A serine at the start of a helix is the most distinctive residue of this site on acyl carrier protein, the target. The helix it begins presents a hydrophobic strip bordered by acidic side chains. The binder is a helical minibinder of 94 residues.

Target sequence: MARTEAEIIAGLAEIVEEVTGIEPSEVTPEKSFVDDLDIDSLSMVEIAVQTEDRYGVEIPDEDLAKLRTVQDAVDYIQKIDQS

Starting design: SRHRRNLGYLAFMAGAQESFFESYIAALERGSSDAEPLARFLEREFDDLAGLLDELERAFADDPDAQRRIRETREGSEARRREFEAYRRAEAAQ

The predicted pose of the binder on its target:
């Protein structure tokens, strides 16, 4: 299934809400998971696990450390989606 | 498995602790009011990692490579926590 950037952002926002309770409207591309959304490291791991399951991707720990913003996560998913 | 994936993220969690600890030290050096929220955040990070490590230790009881990774992560986190607590004691003595 081809996924648009907007669809991926919406899906990530749902996952973030499920794990943390943060409103989906706060989960915008420029937001940093840690610096802007105050998401702790255990929640980041849970978000990563749910993202892997939802999108059928693998996110090694070294790649997770590089995904600072919502846009970074979108780009990561789209790169795998196109390969 | 869920536990296998969590085992794979131990380095990420350890790195996050290091980063938050560096931020806390920087806030202390600046005299910033950010030091106290960072300290409370670090306390949660230490507790959360300890809890996950306990869970993984049980889940991988018969896997010596996993046990070694868990032990190394726990030792690093406990050493960092002791250093953090020393800074907290020094802060309280001012």
């Amino acid at each position: 299934m081809a996924r648009t950037e907007a669809e991926i952002i919406a899906g990530l926002a749902e996952i973030v809400e499920e794990v943390t309770g943060i409103e989906p409207s706060e989960v915008t591309p420029e937001k940093s998971f840690v610096d802007d959304l105050d998401i702790d490291s255990l929640s980041m791991v849970e978000i990563a696990v749910q993202t892997e399951d939802r999108y059928g991707v693998e996110i090694p720990d070294e790649d997770l450390a590089k995904l600072r913003t919502v846009q970074d996560a979108v780009d990561y998913i789209q790169k795998i989606d196109q390969s | 498995s869920r536990h296998r994936r969590n085992l794979g993220y131990l380095a990420f969690m350890a790195g996050a602790q290091e980063s938050f600890f560096e931020s806390y030290i920087a806030a202390l050096e600046r005299g910033s009011s950010d030091a106290e929220p960072l300290a409370r955040f670090l306390e949660r990070e230490f507790d959360d990692l300890a809890g996950l490590l306990d869970e993984l230790e049980r889940a991988f009881a018969d896997d010596p490579d996993a046990q070694r990774r868990i032990r190394e992560t726990r030792e690093g986190s406990e050493a960092r926590r002791r250093e953090f607590e020393a800074y907290r004691r020094a802060e309280a003595a001012q």

At the start, binder helix 1 lays Y9, F12 and M13 over the surface around target V45, while its R2 and R5 form salt bridges with nearby acids. From binder helix 2, E45 hydrogen-bonds to the serine, target S41. Each step makes one edit to the running best, which is initially the starting design. All structures and outcomes here are computed, and none has been checked by experiment.

## Step 1: R81Y

R81Y puts an aromatic ring in binder helix 3, where the arginine has no consistent contact with the target. Computed binding goes down, and the variant cannot be placed reliably on the target. The contacts do not explain this loss, and R81 stays.

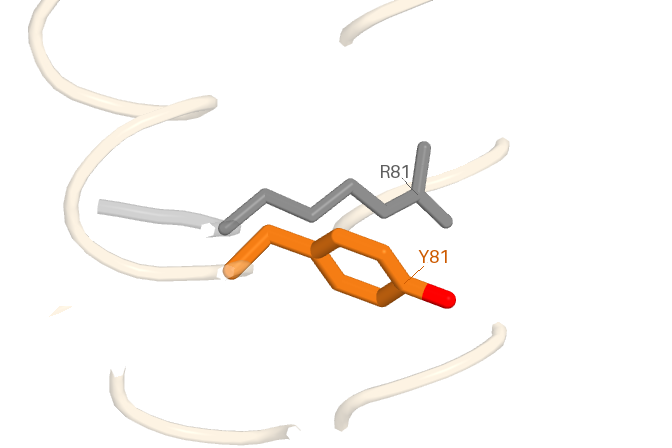
Close-up of R81Y, with the old side chain gray and the new one orange; target residues, blue in close-ups, are too distant to be drawn here. These views use one predicted model apiece and draw its polar contacts as dashes; a bond that most other predictions lack is treated as absent in the text.

## Step 2: D48Y

Binder D48, in helix 2, rests against target L42 and lies near the like charge of target D40. D48Y exchanges it for a large, neutral ring. The variant is a poorer predicted binder, with no dependable binding geometry, and is set aside. The added bulk may cost more than removing the repulsion saves.

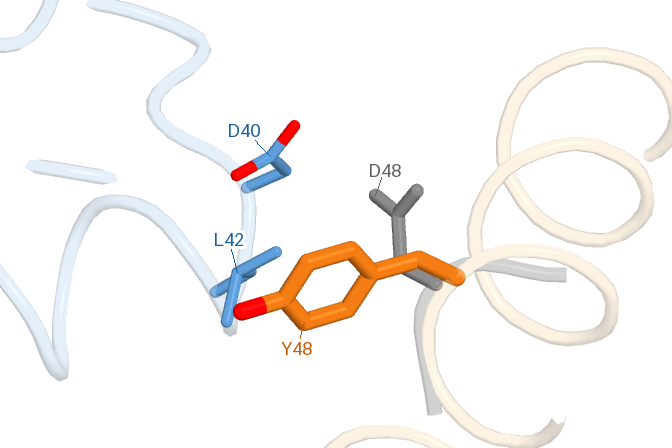
D48Y laid onto the earlier design's pose, with target D40 and L42.

## Step 3: Y9K

Y9K replaces a helix 1 tyrosine that touches target V45, D61 and L64 and hydrogen-bonds to E52 and the backbone of I59. Predicted binding is about the same, so the running best keeps Y9. The lysine lies along target V45, A48, V49 and L64, forms a salt bridge with E52 and retains the bond to I59. Its long hydrocarbon stem and charged tip appear to stand in for the ring and hydroxyl.

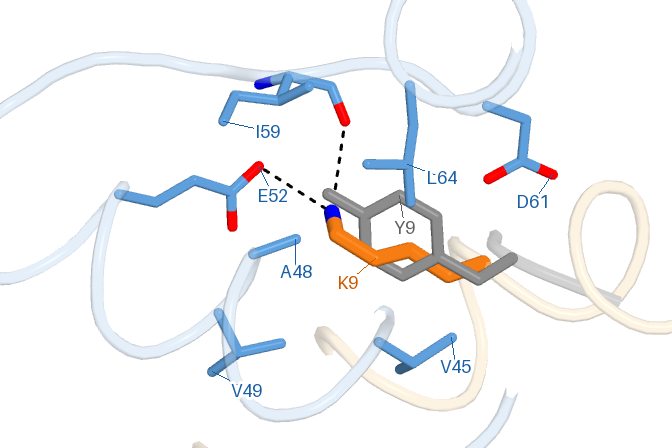
Y9K among target V45, A48, V49, E52, I59, D61 and L64.

## Step 4: E45D

Binder E45 hydrogen-bonds to both the side chain and the backbone of target S41. E45D keeps the charge and shortens the side chain by one carbon. The edit is expected to hurt and is dropped. The modelled complex becomes uncertain, plausibly because aspartate cannot reach far enough to make the same bonds.

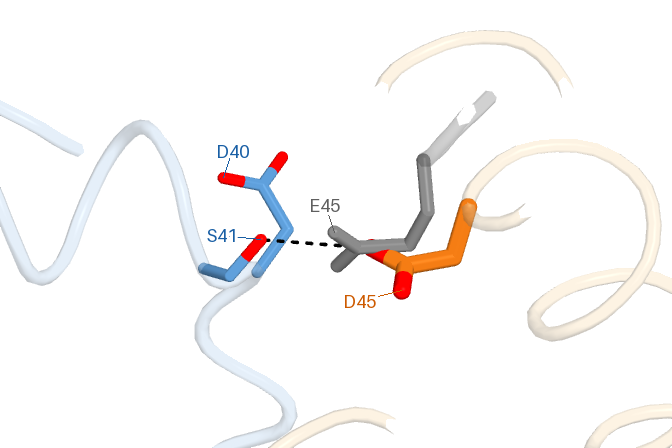
E45D beside target D40 and S41.

## Step 5: D48K

D48K reverses the charge of the binder aspartate next to target D40 and L42. Computed binding holds roughly level, and the edit is not carried forward. The lysine touches both residues and forms a salt bridge with D40. Binder F41 also gains contact with target D38 and I39, and binder E45 settles against target S41. That these additions bring no net gain suggests a salt bridge here is worth little, perhaps because water competes for both charges.

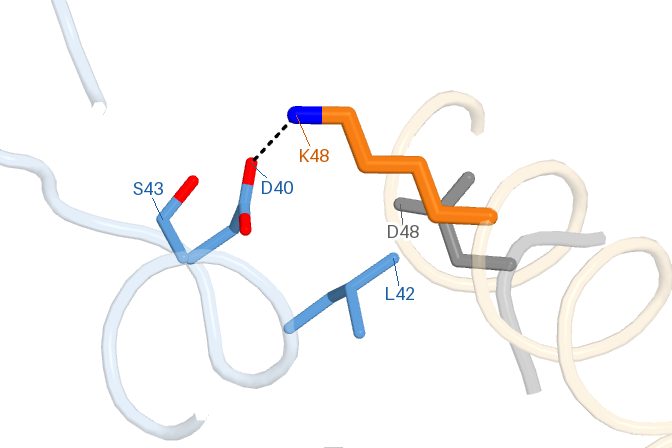
D48K with target D40, L42 and S43.

## Step 6: Y9M

Y9M puts flexible, nonpolar methionine in place of the binder tyrosine that covers target V45 and L64 and bonds to E52 and I59. The result is a poorer predicted binder whose position on the target is unresolved, so Y9 remains. Methionine resembles the stem of lysine but has no hydrogen-bond donor at its end, which suggests that the polar tip matters.

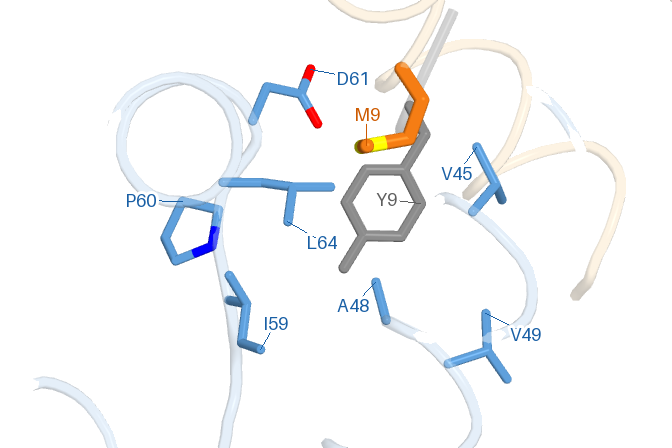
Y9M with nearby target residues, including V45, I59, D61 and L64.

## Step 7: Y9H

With Y9H, a smaller polar ring takes over from the tyrosine that spans target V45 to E52 and the I59 backbone. Computed binding falls, no clear arrangement emerges, and the edit is discarded. Histidine can donate a hydrogen bond, but it probably lacks the reach of tyrosine or lysine.

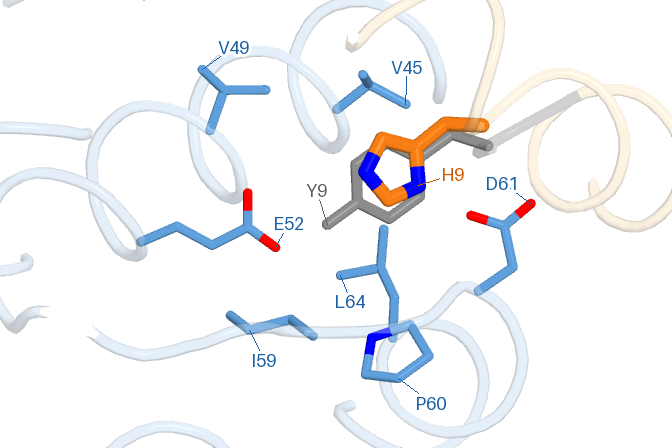
Y9H with target V45, V49, E52, I59, P60, D61 and L64.

## Step 8: A16S

A16S adds a hydroxyl to a binder helix 1 alanine that only grazes target S41. This is expected to hurt binding, and alanine is retained. The variant has no trustworthy placement from which to read contacts. One possibility is that the hydroxyl loses water in a tight space without finding a good partner.

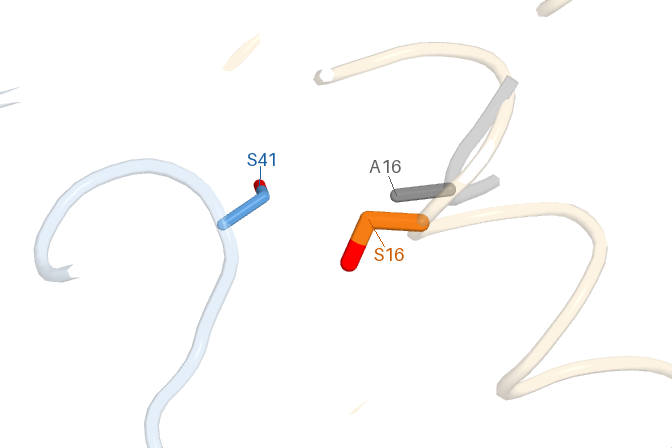
A16S next to target S41.

## Step 9: S23A

S23A removes a hydroxyl farther along binder helix 1, where the serine makes no lasting contact with the target. Predicted binding is essentially unchanged, and S23 stays. The alanine likewise finds no regular partner, consistent with a position outside the interface.

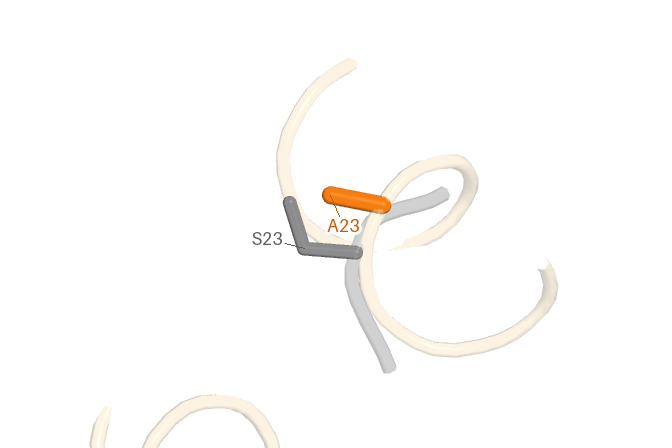
S23A, with no target residue near enough to be drawn.

## Step 10: Y9T

Y9T substitutes a short, branched alcohol for the binder tyrosine that lies against target V45, D61 and L64 and bonds to E52 and I59. Computed binding goes down and the complex is poorly defined, leaving the running best as it is. A hydroxyl so close to the binder backbone probably cannot reach the tyrosine's partners.

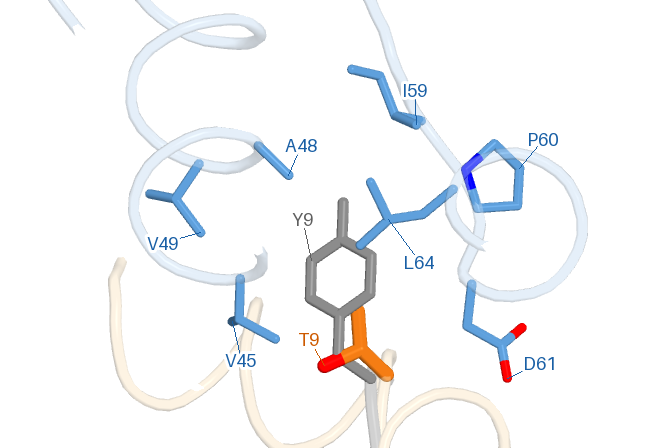
Y9T laid onto the earlier design's pose, with target residues including V45, I59, D61 and L64.

## Step 11: G8A

Binder G8, in helix 1, makes only glancing contact with target D61, and G8A gives it a methyl group. The variant is a poorer predicted binder and is not kept. Alanine usually stabilizes a helix relative to glycine, yet here no reliable complex is modelled. The contacts offer no clear reason.

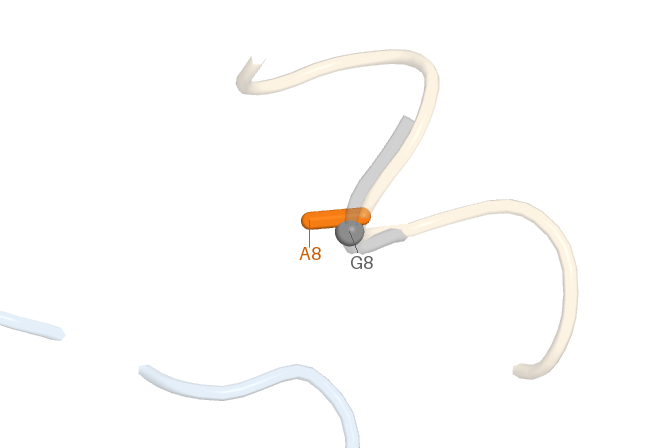
G8A, with no target residue within drawing distance.

## Step 12: Y9W

Y9W enlarges the binder ring that sits on target V45 and L64 and bonds to E52 and I59. The edit is expected to hurt, so tyrosine stays. With the variant's placement in doubt, the reason can only be inferred: the broad indole may fit poorly, and it carries its donor on the side of the ring instead of at the tip.

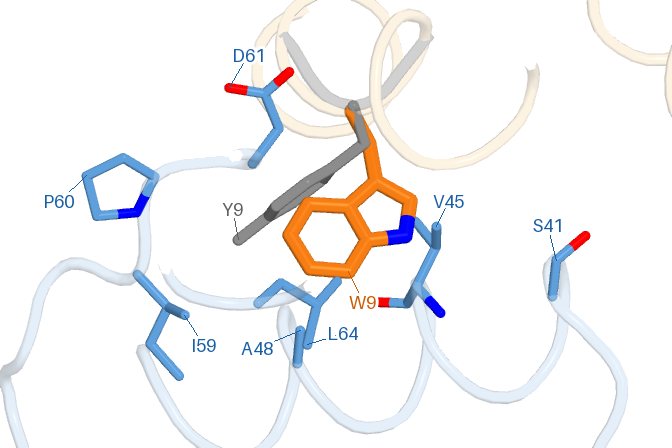
Y9W laid onto the earlier design's pose, with target residues including S41, V45, I59 and L64.

## Step 13: D48F

D48F places a purely hydrophobic ring where the binder aspartate meets target L42 and approaches D40. Computed binding drops, with no settled orientation on the target, and the edit is left behind. The parallel with D48Y points to the rigid, bulky ring as the likely difficulty, with or without a hydroxyl.

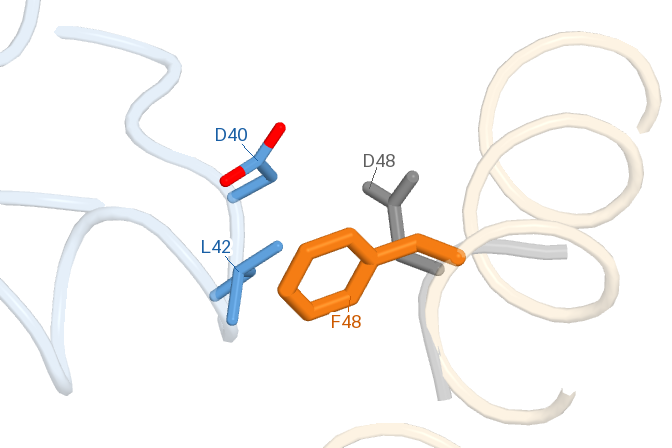
D48F laid onto the earlier design's pose, with target D40 and L42.

## Step 14: N6Y

N6Y introduces a large aromatic side chain in binder helix 1, where asparagine just brushes target V45. The variant is a far better predicted binder and becomes the running best. Y6 packs against target V45 and V49 and hydrogen-bonds to E46, while binder Y9 gains contact with target A48 and V49. Tyrosine seems to suit this border between nonpolar and acidic surface: its ring covers valines that asparagine leaves largely untouched, and its hydroxyl can meet the neighbouring carboxylate.

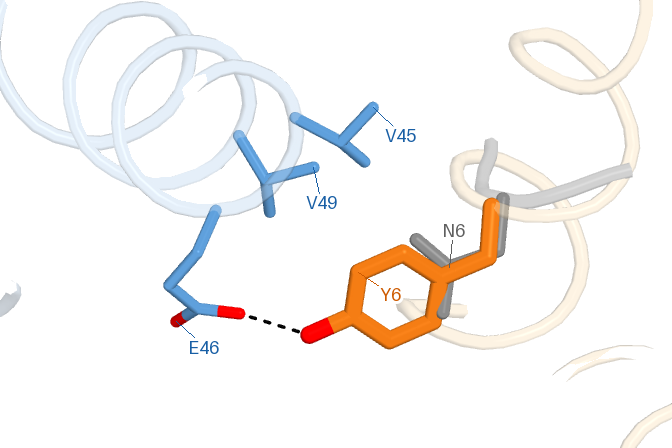
N6Y with target V45, E46 and V49.

## Step 15: A11P

On the design carrying Y6, A11P puts proline into binder helix 1, replacing an alanine in marginal contact with target D61. Computed binding goes up, and the edit joins the running best. P11 now rests against D61. Proline usually disturbs a helix, so the added contact, or a small change in helix shape, may outweigh that cost here.

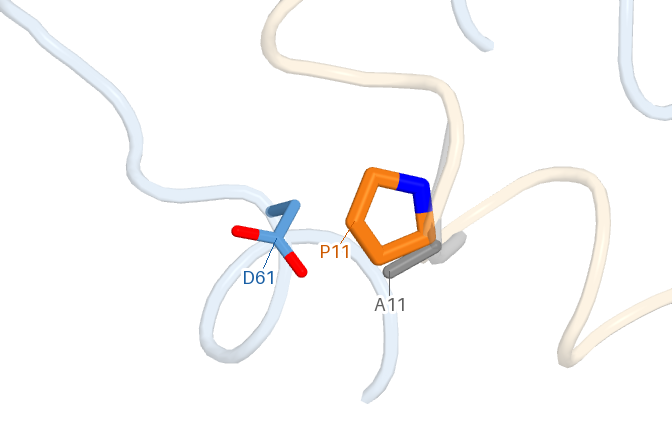
A11P beside target D61.

## Step 16: F20Y

F20Y adds a hydroxyl to the binder helix 1 ring that leans on target V34. The edit is expected neither to help nor to hurt appreciably, and F20 is retained. Y20 keeps the V34 contact, and elsewhere binder R44 gains a salt bridge with target D40. The ring common to both residues probably does the work at this position.

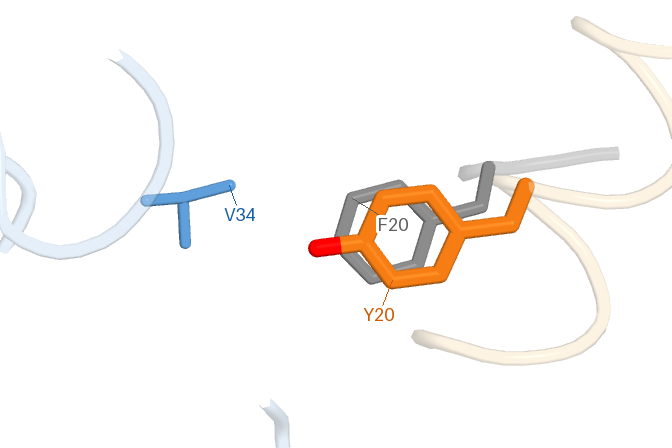
F20Y with target V34.

## Step 17: D48G

D48G removes the binder side chain that touches target L42 and sits near the negative charge of D40. The variant is a better predicted binder and takes over as the running best. G48 scarcely reaches L42, but binder F41 gains contact with target D38 and I39, and binder R44 hydrogen-bonds to the D38 backbone. Binder P11 loses its packing against target D61.

Glycine may relieve the repulsion while letting helix 2 settle against the target loop, whereas aromatic rings may crowd the space and lysine's size may offset its favorable charge. Those residues are tested without Y6 and P11, however, so the comparison is imperfect.

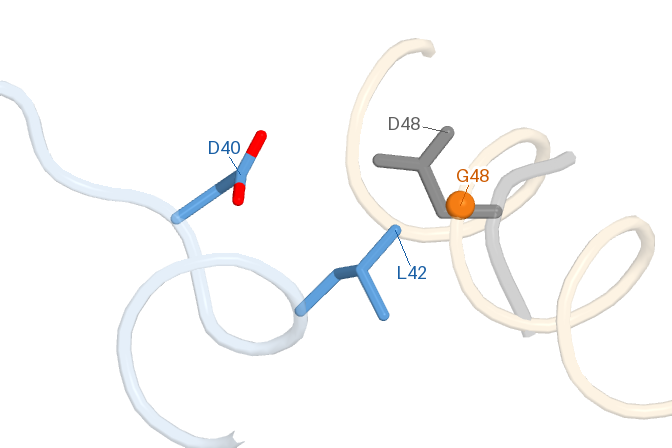
D48G with target D40 and L42.

## What the target wants

The best design overall is N6Y/A11P/D48G, a far better predicted binder than the start, with a confidently modelled interface.

Final design: SRHRRYLGYLPFMAGAQESFFESYIAALERGSSDAEPLARFLEREFDGLAGLLDELERAFADDPDAQRRIRETREGSEARRREFEAYRRAEAAQ

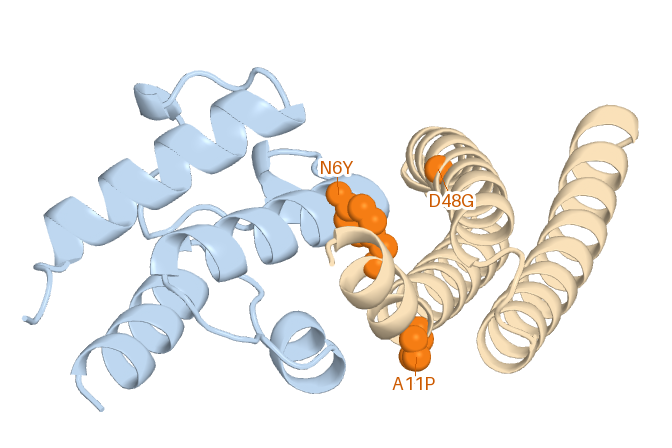
The whole final complex, with the target pale blue, the binder pale orange and the N6Y/A11P/D48G changes shown as orange spheres.

The predictions favor a binder that covers the target's hydrophobic strip with side chains whose polar tips reach its acidic border. Tyrosine at binder position 6, lying on target V45, E46 and V49, gives the largest predicted gain. Position 9 favors a long side chain with a nonpolar body and a terminal donor for target E52 and the I59 backbone. Tyrosine and lysine serve about equally, while methionine, histidine, threonine and tryptophan fare worse.

Binder F12 and M13 extend the nonpolar cover over target L42, M44, V45, L64 and A65, and binder R2 and R5 pair with target D53 and E52, though no edit tests these positions. At binder position 20, either phenylalanine or tyrosine suits target V34.

Around target S41, the predictions favor the full reach of glutamate at binder position 45 and alanine over serine at position 16. Binder F41 and R44 engage the target loop from D38 to D40, and binder L52 meets target L42. At position 48, glycine is favored over aspartate, lysine brings no gain, and aromatic rings are best avoided. The predictions also favor proline at binder position 11, although its contact does not persist, and they disfavor G8A and R81Y for reasons the contacts leave open.